# Reshaping a minibinder against a Limnobacter thioredoxin family protein

The target is a thioredoxin family protein from an unclassified Limnobacter, and the binder is a three-helix minibinder of 67 residues.

Target sequence: MTANYMNPANPTIENPLTPKYDLYLLCANWCRVCREFEELFRSVTNQFPEIRLNWIDIEENPEWEDKVIIESFPTLHIESRGISSRVIFSGAIEPDAQQLRRLIDSFTQTG

Starting binder sequence: QRERFYNPYYLIREFRRELARYLSAEQMREFRSETARTLRELLERERDLTADEFLNIMLAIAARILQ

Backbone model:
Amino acid sequence: MTANYMNPANPTIENPLTPKYDLYLLCANWCRVCREFEELFRSVTNQFPEIRLNWIDIEENPEWEDKVIIESFPTLHIESRGISSRVIFSGAIEPDAQQLRRLIDSFTQTG
Amino acid sequence: QRERFYNPYYLIREFRRELARYLSAEQMREFRSETARTLRELLERERDLTADEFLNIMLAIAARILQ
């Protein structure tokens, strides 16, 4: 129930648009920076209906350590959705709303 | 605190890589769970851990699991 979370408390799909991108925030529950950053991350990504945010606890989902190069937390990993999924961004990030917003704008804008 | 919080992920990853030679998948899940719980408790108290203290914590957890 982690990667493509549907809201089980509301059986209707709350987002009628199909997201075009999956953002994976790779963290550990023992990392204070990650916990403090979570609210900022959700607040920014909620402004973009094409984005699905996936919070991944590496301790519960260790297979991610084989899929993504992780050197520190938090690490952001973004993929396009679809049959030809590709990696848009992968790397450590700072807890900065404007940097995150700029990154999302860079691949979601039609310009 | 003025000092950057120590982020031990790289040290944990290297330790786990070596430990995986000796633990079953179930034991590794237990190690991850115990390590996460212990580190969360210690780091939430805003206590900085040295690399040696961190390694000693991981060694103690591993020793309990291997018994």
């Amino acid at each position: 129930m982690t990667a493509n979370y549907m809201n089980p408390a509301n059986p209707t799909i709350e987002n009628p648009l199909t997201p075009k991108y999956d953002l994976y925030l790779l963290c550990a529950n023992w990392c204070r920076v990650c916990r403090e950053f979570e609210e900022l991350f959700r607040s920014v990504t909620n402004q973009f209906p094409e984005i699905r945010l996936n919070w991944i606890d590496i301790e519960e989902n260790p297979e991610w350590e084989d899929k993504v190069i992780i050197e520190s937390f938090p690490t952001l990993h973004i993929e396009s959705r679809g049959i030809s999924s590709r990696v848009i961004f992968s790397g450590a990030i700072e807890p900065d709303a404007q940097q995150l917003r700029r990154l999302i704008d860079s691949f979601t804008q039609t310009g | 605190q003025r000092e950057r919080f120590y982020n031990p992920y790289y040290l944990i990853r290297e330790f786990r890589r070596e430990l995986a030679r000796y633990l079953s998948a179930e034991q590794m899940r237990e190690f991850r769970s115990e390590t996460a719980r212990t580190l969360r408790e210690l780091l939430e108290r805003e206590r900085d851990l040295t690399a040696d203290e961190f390694l000693n914590i991981m060694l103690a957890i591993a020793a309990r699991i291997l018994q």

Every structure and binding outcome here is a computational prediction rather than a measurement.

The starting design sits with its first two helices against the target. Binder residues Pro8, Tyr9, Ile12, Leu39, Arg40 and Leu43 gather around Trp30, on a target loop. Tyr9 also lies against target Glu65, Ile70 and Phe73 and hydrogen-bonds to Glu65, while binder Arg13 hydrogen-bonds to the backbone of Ile70.

The target also presents an acidic patch, Glu59 and Glu65, where binder Arg16 and Arg32 form salt bridges and binder Ala36 rests on Glu59. Further along helix 2, binder Glu44 pairs with target Arg35, which also has the like charge of binder Arg40 nearby. Each step below modifies the parent, meaning the best design so far, and is compared with it.

## 1. Glu14 to Asp and Arg16 to Tyr

Predicted affinity for the variant with Glu14 to Asp and Arg16 to Tyr goes down. Both sit on helix 1, where Glu14 has no lasting target contact and Arg16 bridges target Glu59 and Glu65. Losing that charge pairing may be the cost, but the variant cannot be placed reliably, so its contacts are unknown. The starting design remains the parent.

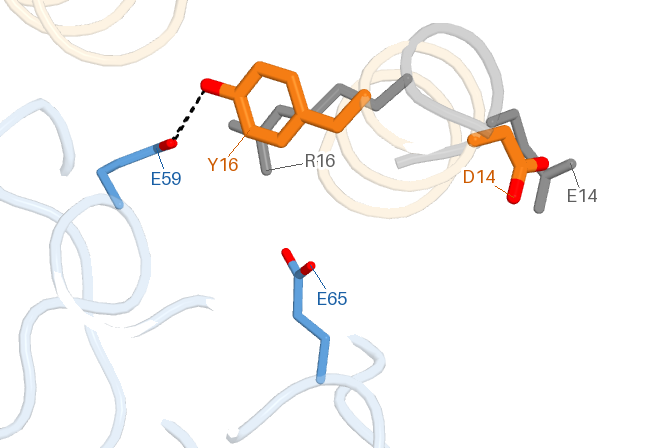
Arg16 to Tyr and Glu14 to Asp, with old side chains in gray, new ones in orange, and target Glu59 and Glu65 in blue. Throughout, dashed lines are the polar contacts of just the one model drawn; the text follows the consensus of the predictions, so the two can differ.

## 2. Asn7 to Gln, Arg13 to Tyr and Ala36 to Trp

Asn7 to Gln, Arg13 to Tyr and Ala36 to Trp are evaluated together, and the computed call is strongly unfavorable. In the parent, Asn7 grazes target Ser72 and Phe73, Arg13 holds the target's Ile70 backbone, and Ala36 meets its Glu59. No dependable binding mode emerges for the variant. An indole may not fit where a methyl sat, though removing the arginine could matter too.

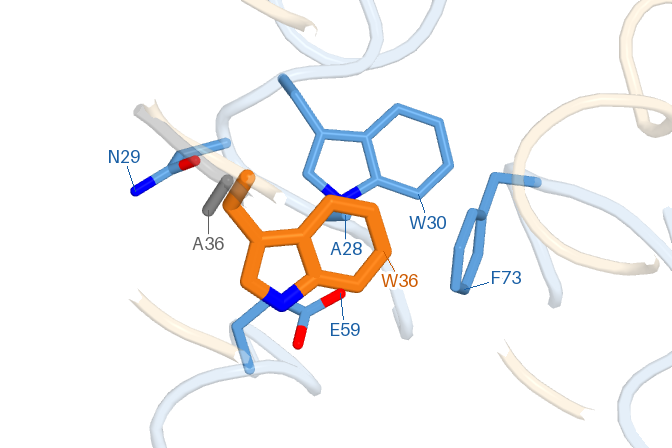
Ala36 to Trp, with the variant overlaid on the parent's pose, beside target Ala28, Asn29, Trp30, Glu59 and Phe73.

## 3. Arg32 to Tyr and Ala36 to Thr

The Arg32 to Tyr and Ala36 to Thr substitutions sharply reduce predicted affinity. Binder Arg32 does a lot from helix 2: it pairs with target Glu59 and Glu65, hydrogen-bonds to the Ile58 backbone and leans on Pro62. A neutral tyrosine cannot make those salt bridges, and a branched threonine may crowd target Glu59. With the variant's placement uncertain, either could be responsible.

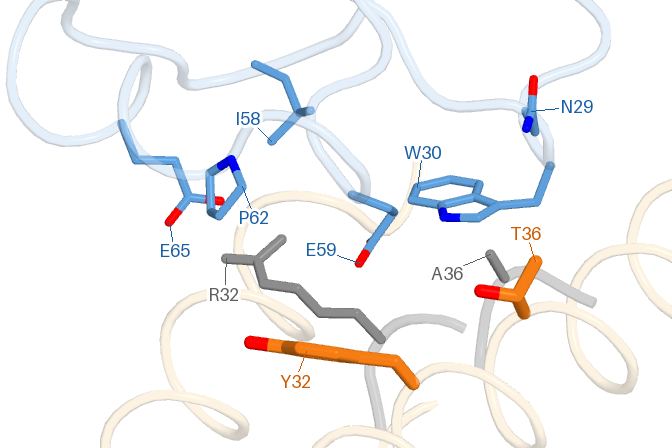
Arg32 to Tyr and Ala36 to Thr, with target residues including Ile58, Glu59, Pro62 and Glu65.

## 4. Tyr10 to Leu, Glu14 to Asp and Glu44 to Asp

The short version for Tyr10 to Leu, Glu14 to Asp and Glu44 to Asp: better binding is predicted. On helix 1, Leu10 settles against target Glu71, which the tyrosine only brushed, and binder Tyr9 trades its contact with target Trp30 for one with Glu71. Asp44 keeps the salt bridge to target Arg35 on a shorter side chain, and position 14 stays out of the interface.

Closer packing on the target's Glu71 loop is a plausible source of the gain, although no substitution is tested alone. All three are carried forward.

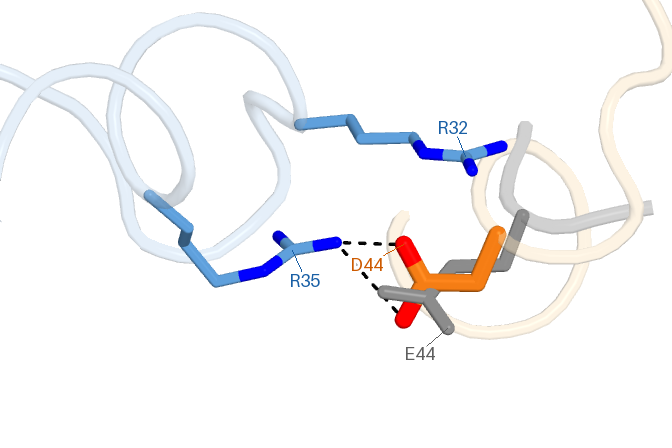
Glu44 to Asp, with target Arg32 and Arg35.

## 5. Pro8 to Ala and Ala36 to Phe

Predicted affinity falls steeply with Pro8 to Ala and Ala36 to Phe. The proline ring, just before helix 1, rests on target Trp30, which alanine hardly reaches. Phe36 lies against target Asn29 and Trp30 instead of Glu59, and the whole binder shifts.

Binder Arg2 now finds target Phe73, Pro74 and Glu94, but binder Tyr9 leaves target Ile70 and Glu71, and binder Asn7 loses a hydrogen bond to the Glu71 backbone. The new contacts apparently do not repay those losses, and the parent stands.

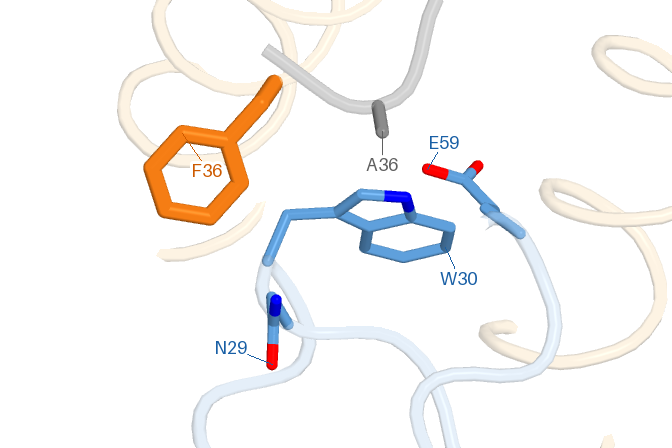
Ala36 to Phe, with target Asn29, Trp30 and Glu59.

## 6. Glu3 to Asp and Arg21 to Lys

For Glu3 to Asp with Arg21 to Lys, the computed call on binding is neutral. Position 3 is in the opening loop and position 21 on helix 1, and neither engages the target before or after. Both substitutions preserve charge, and neither is kept.

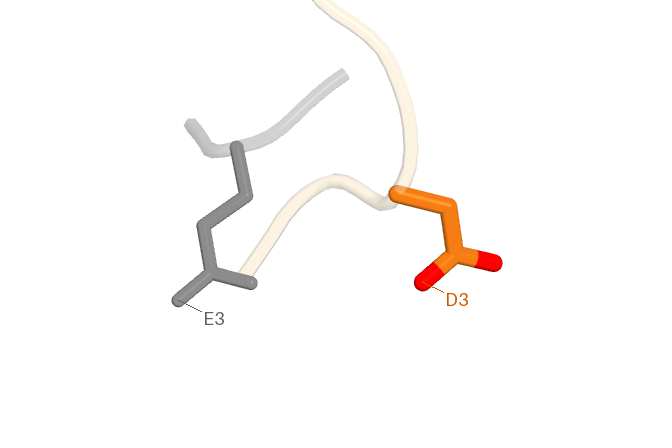
Glu3 to Asp, with the parent overlaid on the new pose and no target residue near enough to draw.

## 7. Tyr6 to His

The Tyr6 to His substitution is neutral with respect to predicted affinity. Neither ring makes a persistent contact with the target from this loop position, so Tyr6 stays.

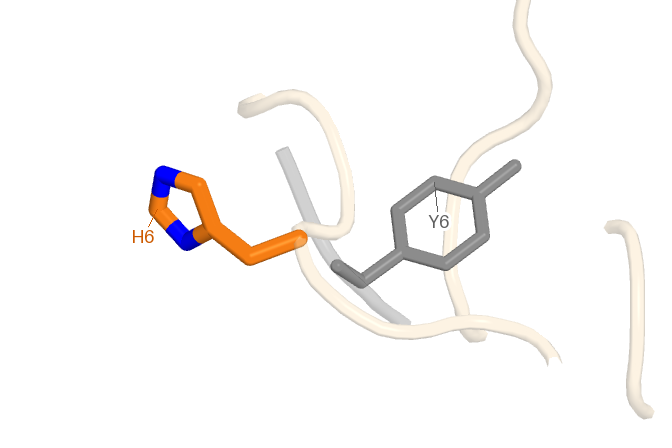
Tyr6 to His, with no target residue close enough to show.

## 8. Arg16 to Tyr and Phe54 to Ile

In short, Arg16 to Tyr with Phe54 to Ile is expected to bind better. In this parent, Arg16 pairs only with target Glu65. Tyrosine gives that up to lie against target Glu59 and hydrogen-bond to it, a job suited to a flat ring bearing a hydroxyl. Binder Asn7 also gains contact with target Ser72. Position 54, on helix 3, stays off the interface, though an indirect contribution is possible.

Both substitutions enter the parent. Tyr16 was part of a losing pair in step 1, so its value seems to depend on the rest of the sequence.

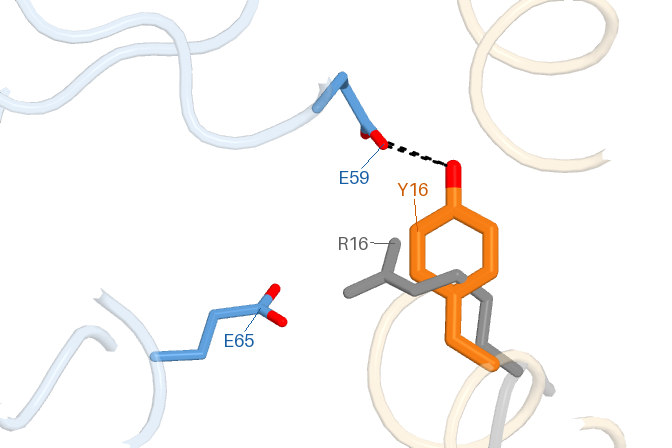
Arg16 to Tyr, with target Glu59 and Glu65.

## 9. Thr35 to Ser

Predicted affinity for the Thr35 to Ser variant goes down. Neither side chain holds onto the target from this spot on helix 2, so the contacts do not explain the loss. Thr35 is retained.

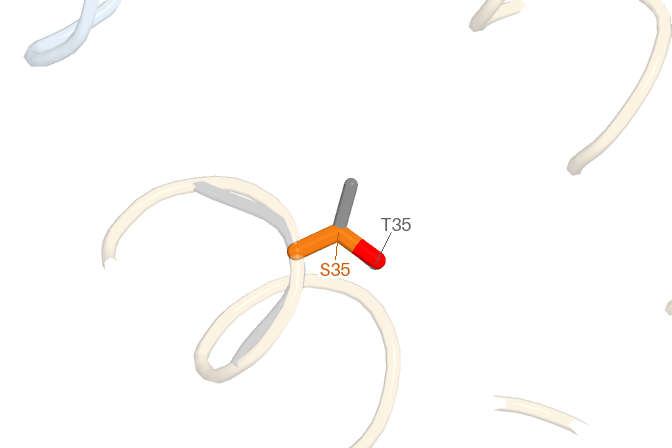
Thr35 to Ser, with no target residue within drawing range.

## 10. Leu11 to Val

Leu11 to Val is evaluated for its effect on binding, and the prediction is neutral. Although its helix 1 neighbours Leu10 and Ile12 touch the target, position 11 has no stable contact with either side chain. The parent keeps leucine.

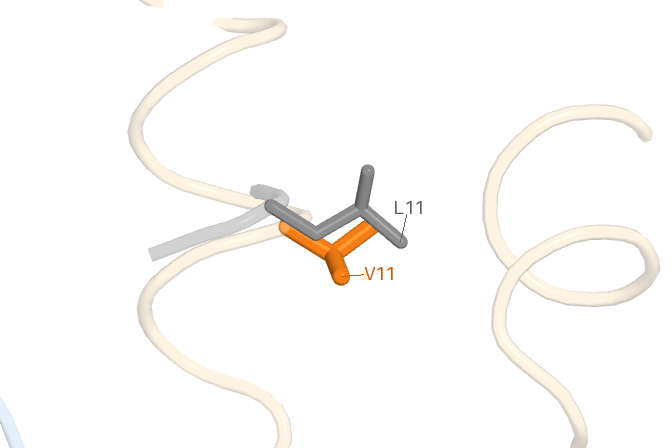
Leu11 to Val, with no target residue near enough to appear.

## 11. Leu42 to Ala and Met58 to Leu

The Leu42 to Ala and Met58 to Leu substitutions reduce modelled affinity. These positions, on helices 2 and 3, do not engage the target in either design, so the interface offers no explanation. Poorer packing within the binder is one guess. Both are dropped.

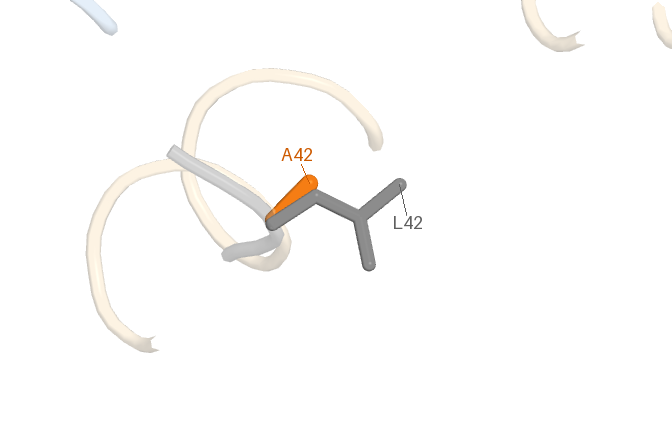
Leu42 to Ala, with no target residue close enough to draw.

## 12. Tyr16 to His, Arg40 to Leu and Leu43 to Phe

The short version for Tyr16 to His, Arg40 to Leu and Leu43 to Phe: worse binding is predicted. Leu40 still touches target Trp30 and Arg35 and removes the like-charge pairing. Phe43 stays on Trp30 and adds a backbone hydrogen bond with target Arg32.

The shorter His16, however, loses the hydrogen bond to target Glu59 and scarcely reaches it, and binder Arg32 lets go of the target's Ile58 backbone. The losses around the acidic patch probably outweigh any benefit elsewhere, and none of the three is kept.

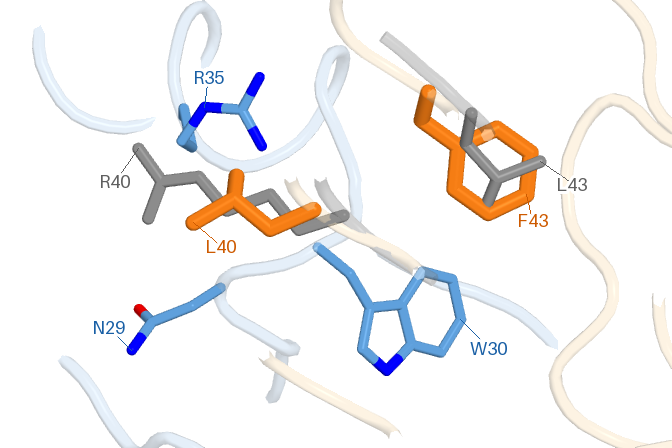
Arg40 to Leu and Leu43 to Phe, with target Asn29, Trp30 and Arg35.

## 13. Arg47 to Gly

Predicted affinity for the Arg47 to Gly variant goes up. Arg47, in the loop after helix 2, skims target Arg32. Glycine makes no lasting contact, and binder Arg13 regains its hydrogen bond to the target's Ile70 backbone.

The gain belongs to this one substitution, but its mechanism is an inference: glycine removes a positive charge near a target arginine and may also let the loop relax. Gly47 is carried forward.

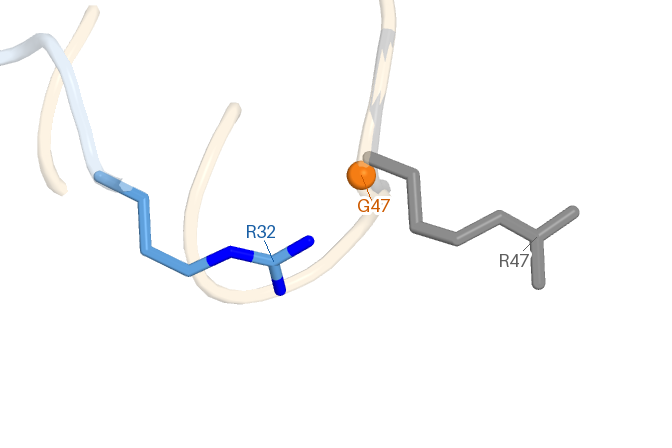
Arg47 to Gly, with target Arg32.

## 14. Ala36 to Phe and Asp44 to Trp

For Ala36 to Phe with Asp44 to Trp, the computed call is strongly unfavorable. The variant finds no convincing position on the target. Tryptophan cannot replace the salt bridge to target Arg35, and phenylalanine adds bulk where alanine met target Glu59. The result echoes the aromatics at position 36 in steps 2 and 5, although each came with other substitutions.

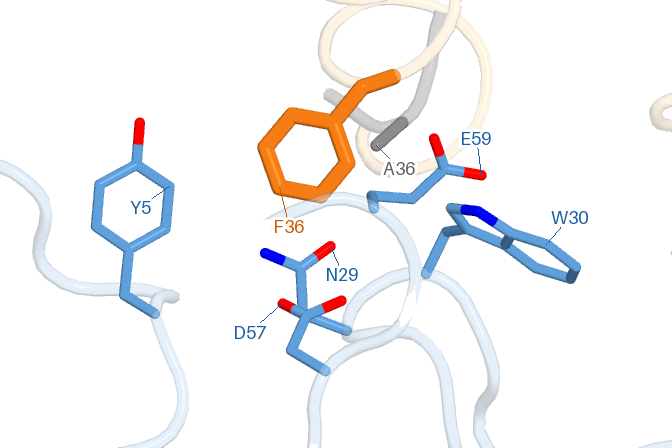
Ala36 to Phe, with target Tyr5, Asn29, Trp30, Asp57 and Glu59.

## 15. Glu3 to Asp, Ala25 to Pro and Arg45 to Ala

The Glu3 to Asp, Ala25 to Pro and Arg45 to Ala substitutions leave predicted affinity about the same. None of these positions has a regular partner on the target, before or after. Proline may be tolerated because it falls near the start of helix 2. The parent is unchanged.

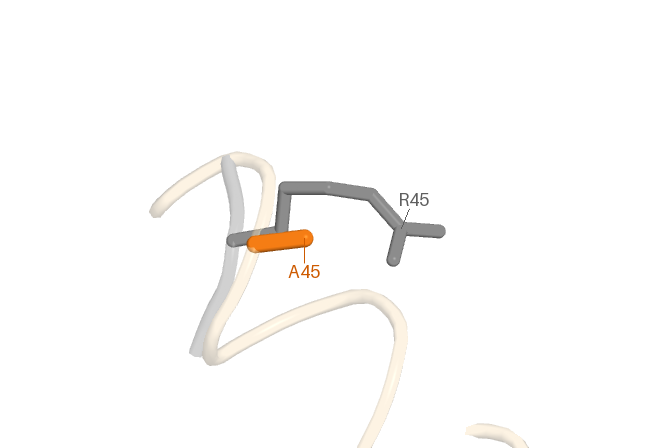
Arg45 to Ala, with no target residue near enough to show.

## 16. Phe31 to Val and Ala36 to Ser

In brief, no real change in binding is expected from Phe31 to Val with Ala36 to Ser. Position 31 on helix 2 remains outside the interface, and Ser36 rests on target Glu59 as alanine did, suggesting that another small residue fits. Binder Arg13 and Arg32 lose their hydrogen bonds to the target backbone at no evident net cost. The variant is not adopted.

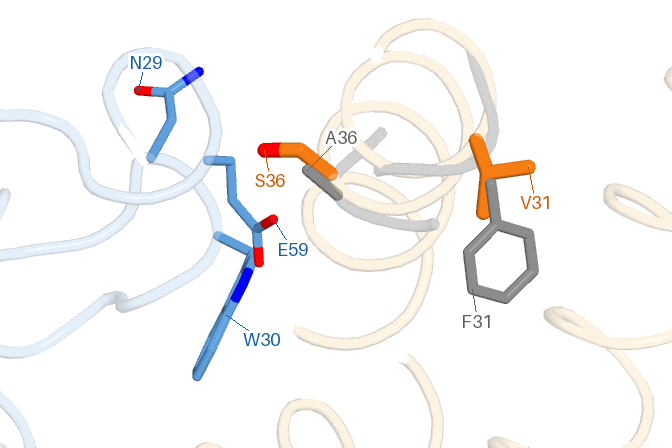
Ala36 to Ser and Phe31 to Val, with target Asn29, Trp30 and Glu59.

## 17. Leu39 to Tyr

Predicted affinity for the Leu39 to Tyr variant drops sharply. Leu39 presses against target Trp30 from helix 2, and this substitution alone leaves the binder without a reliable placement. The longer, rigid, polar-tipped side chain probably cannot fit the space that leucine fills. Leu39 stays.

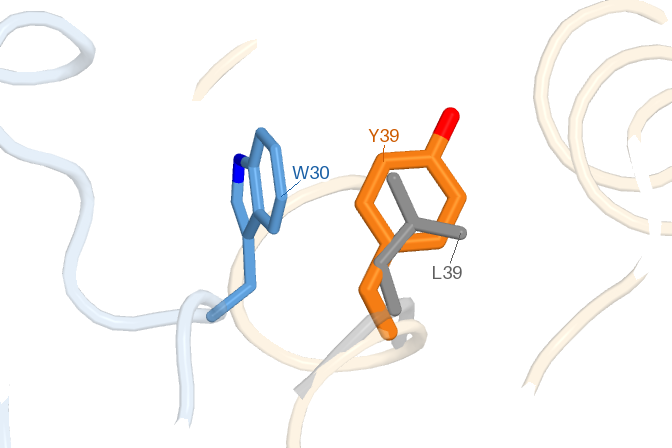
Leu39 to Tyr, with the variant overlaid on the parent's pose, beside target Trp30.

## The best design and what the target wants

The best design is the one from step 13, carrying Tyr10 to Leu, Glu14 to Asp, Arg16 to Tyr, Glu44 to Asp, Arg47 to Gly and Phe54 to Ile. It is predicted to bind far better than the start, with a confidently modelled interface.

Final binder sequence: QRERFYNPYLLIRDFYRELARYLSAEQMREFRSETARTLRELLDREGDLTADEILNIMLAIAARILQ

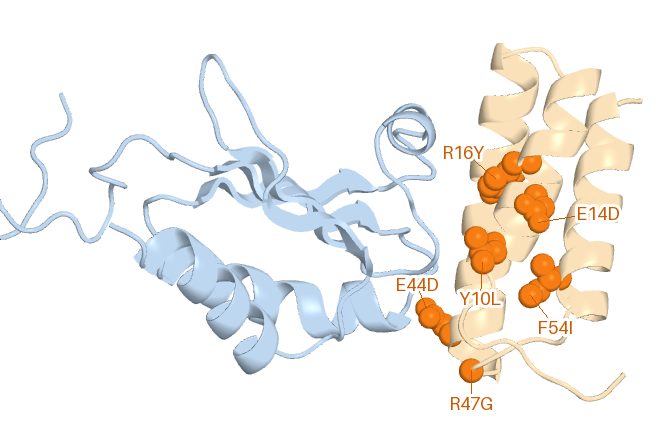
The whole final complex, with the target in pale blue, the binder in pale orange and side chains that differ from the start as orange spheres.

The predictions favor a snug, largely nonpolar surround for target Trp30, made by binder Pro8, Tyr9, Ile12, Leu39 and Arg40. Along target Ile70 to Phe73, they favor packing by binder Tyr9 and Leu10, with Arg13 reaching the backbone. At target Glu59 and Glu65, the preferred arrangement combines the positive charge of binder Arg32 with hydrogen bonds from Tyr9 and Tyr16, and a small alanine or serine at position 36. Facing target Arg32 and Arg35, it has an acid at binder position 44 and glycine rather than arginine at 47.

The clearest thing to avoid is tyrosine at binder position 39, and serine at 35 is also predicted to hurt despite lying outside the interface. On the evidence of combined substitutions, the predictions likewise disfavor aromatic bulk at 36 and giving up binder Pro8, Arg32 or the acid at 44.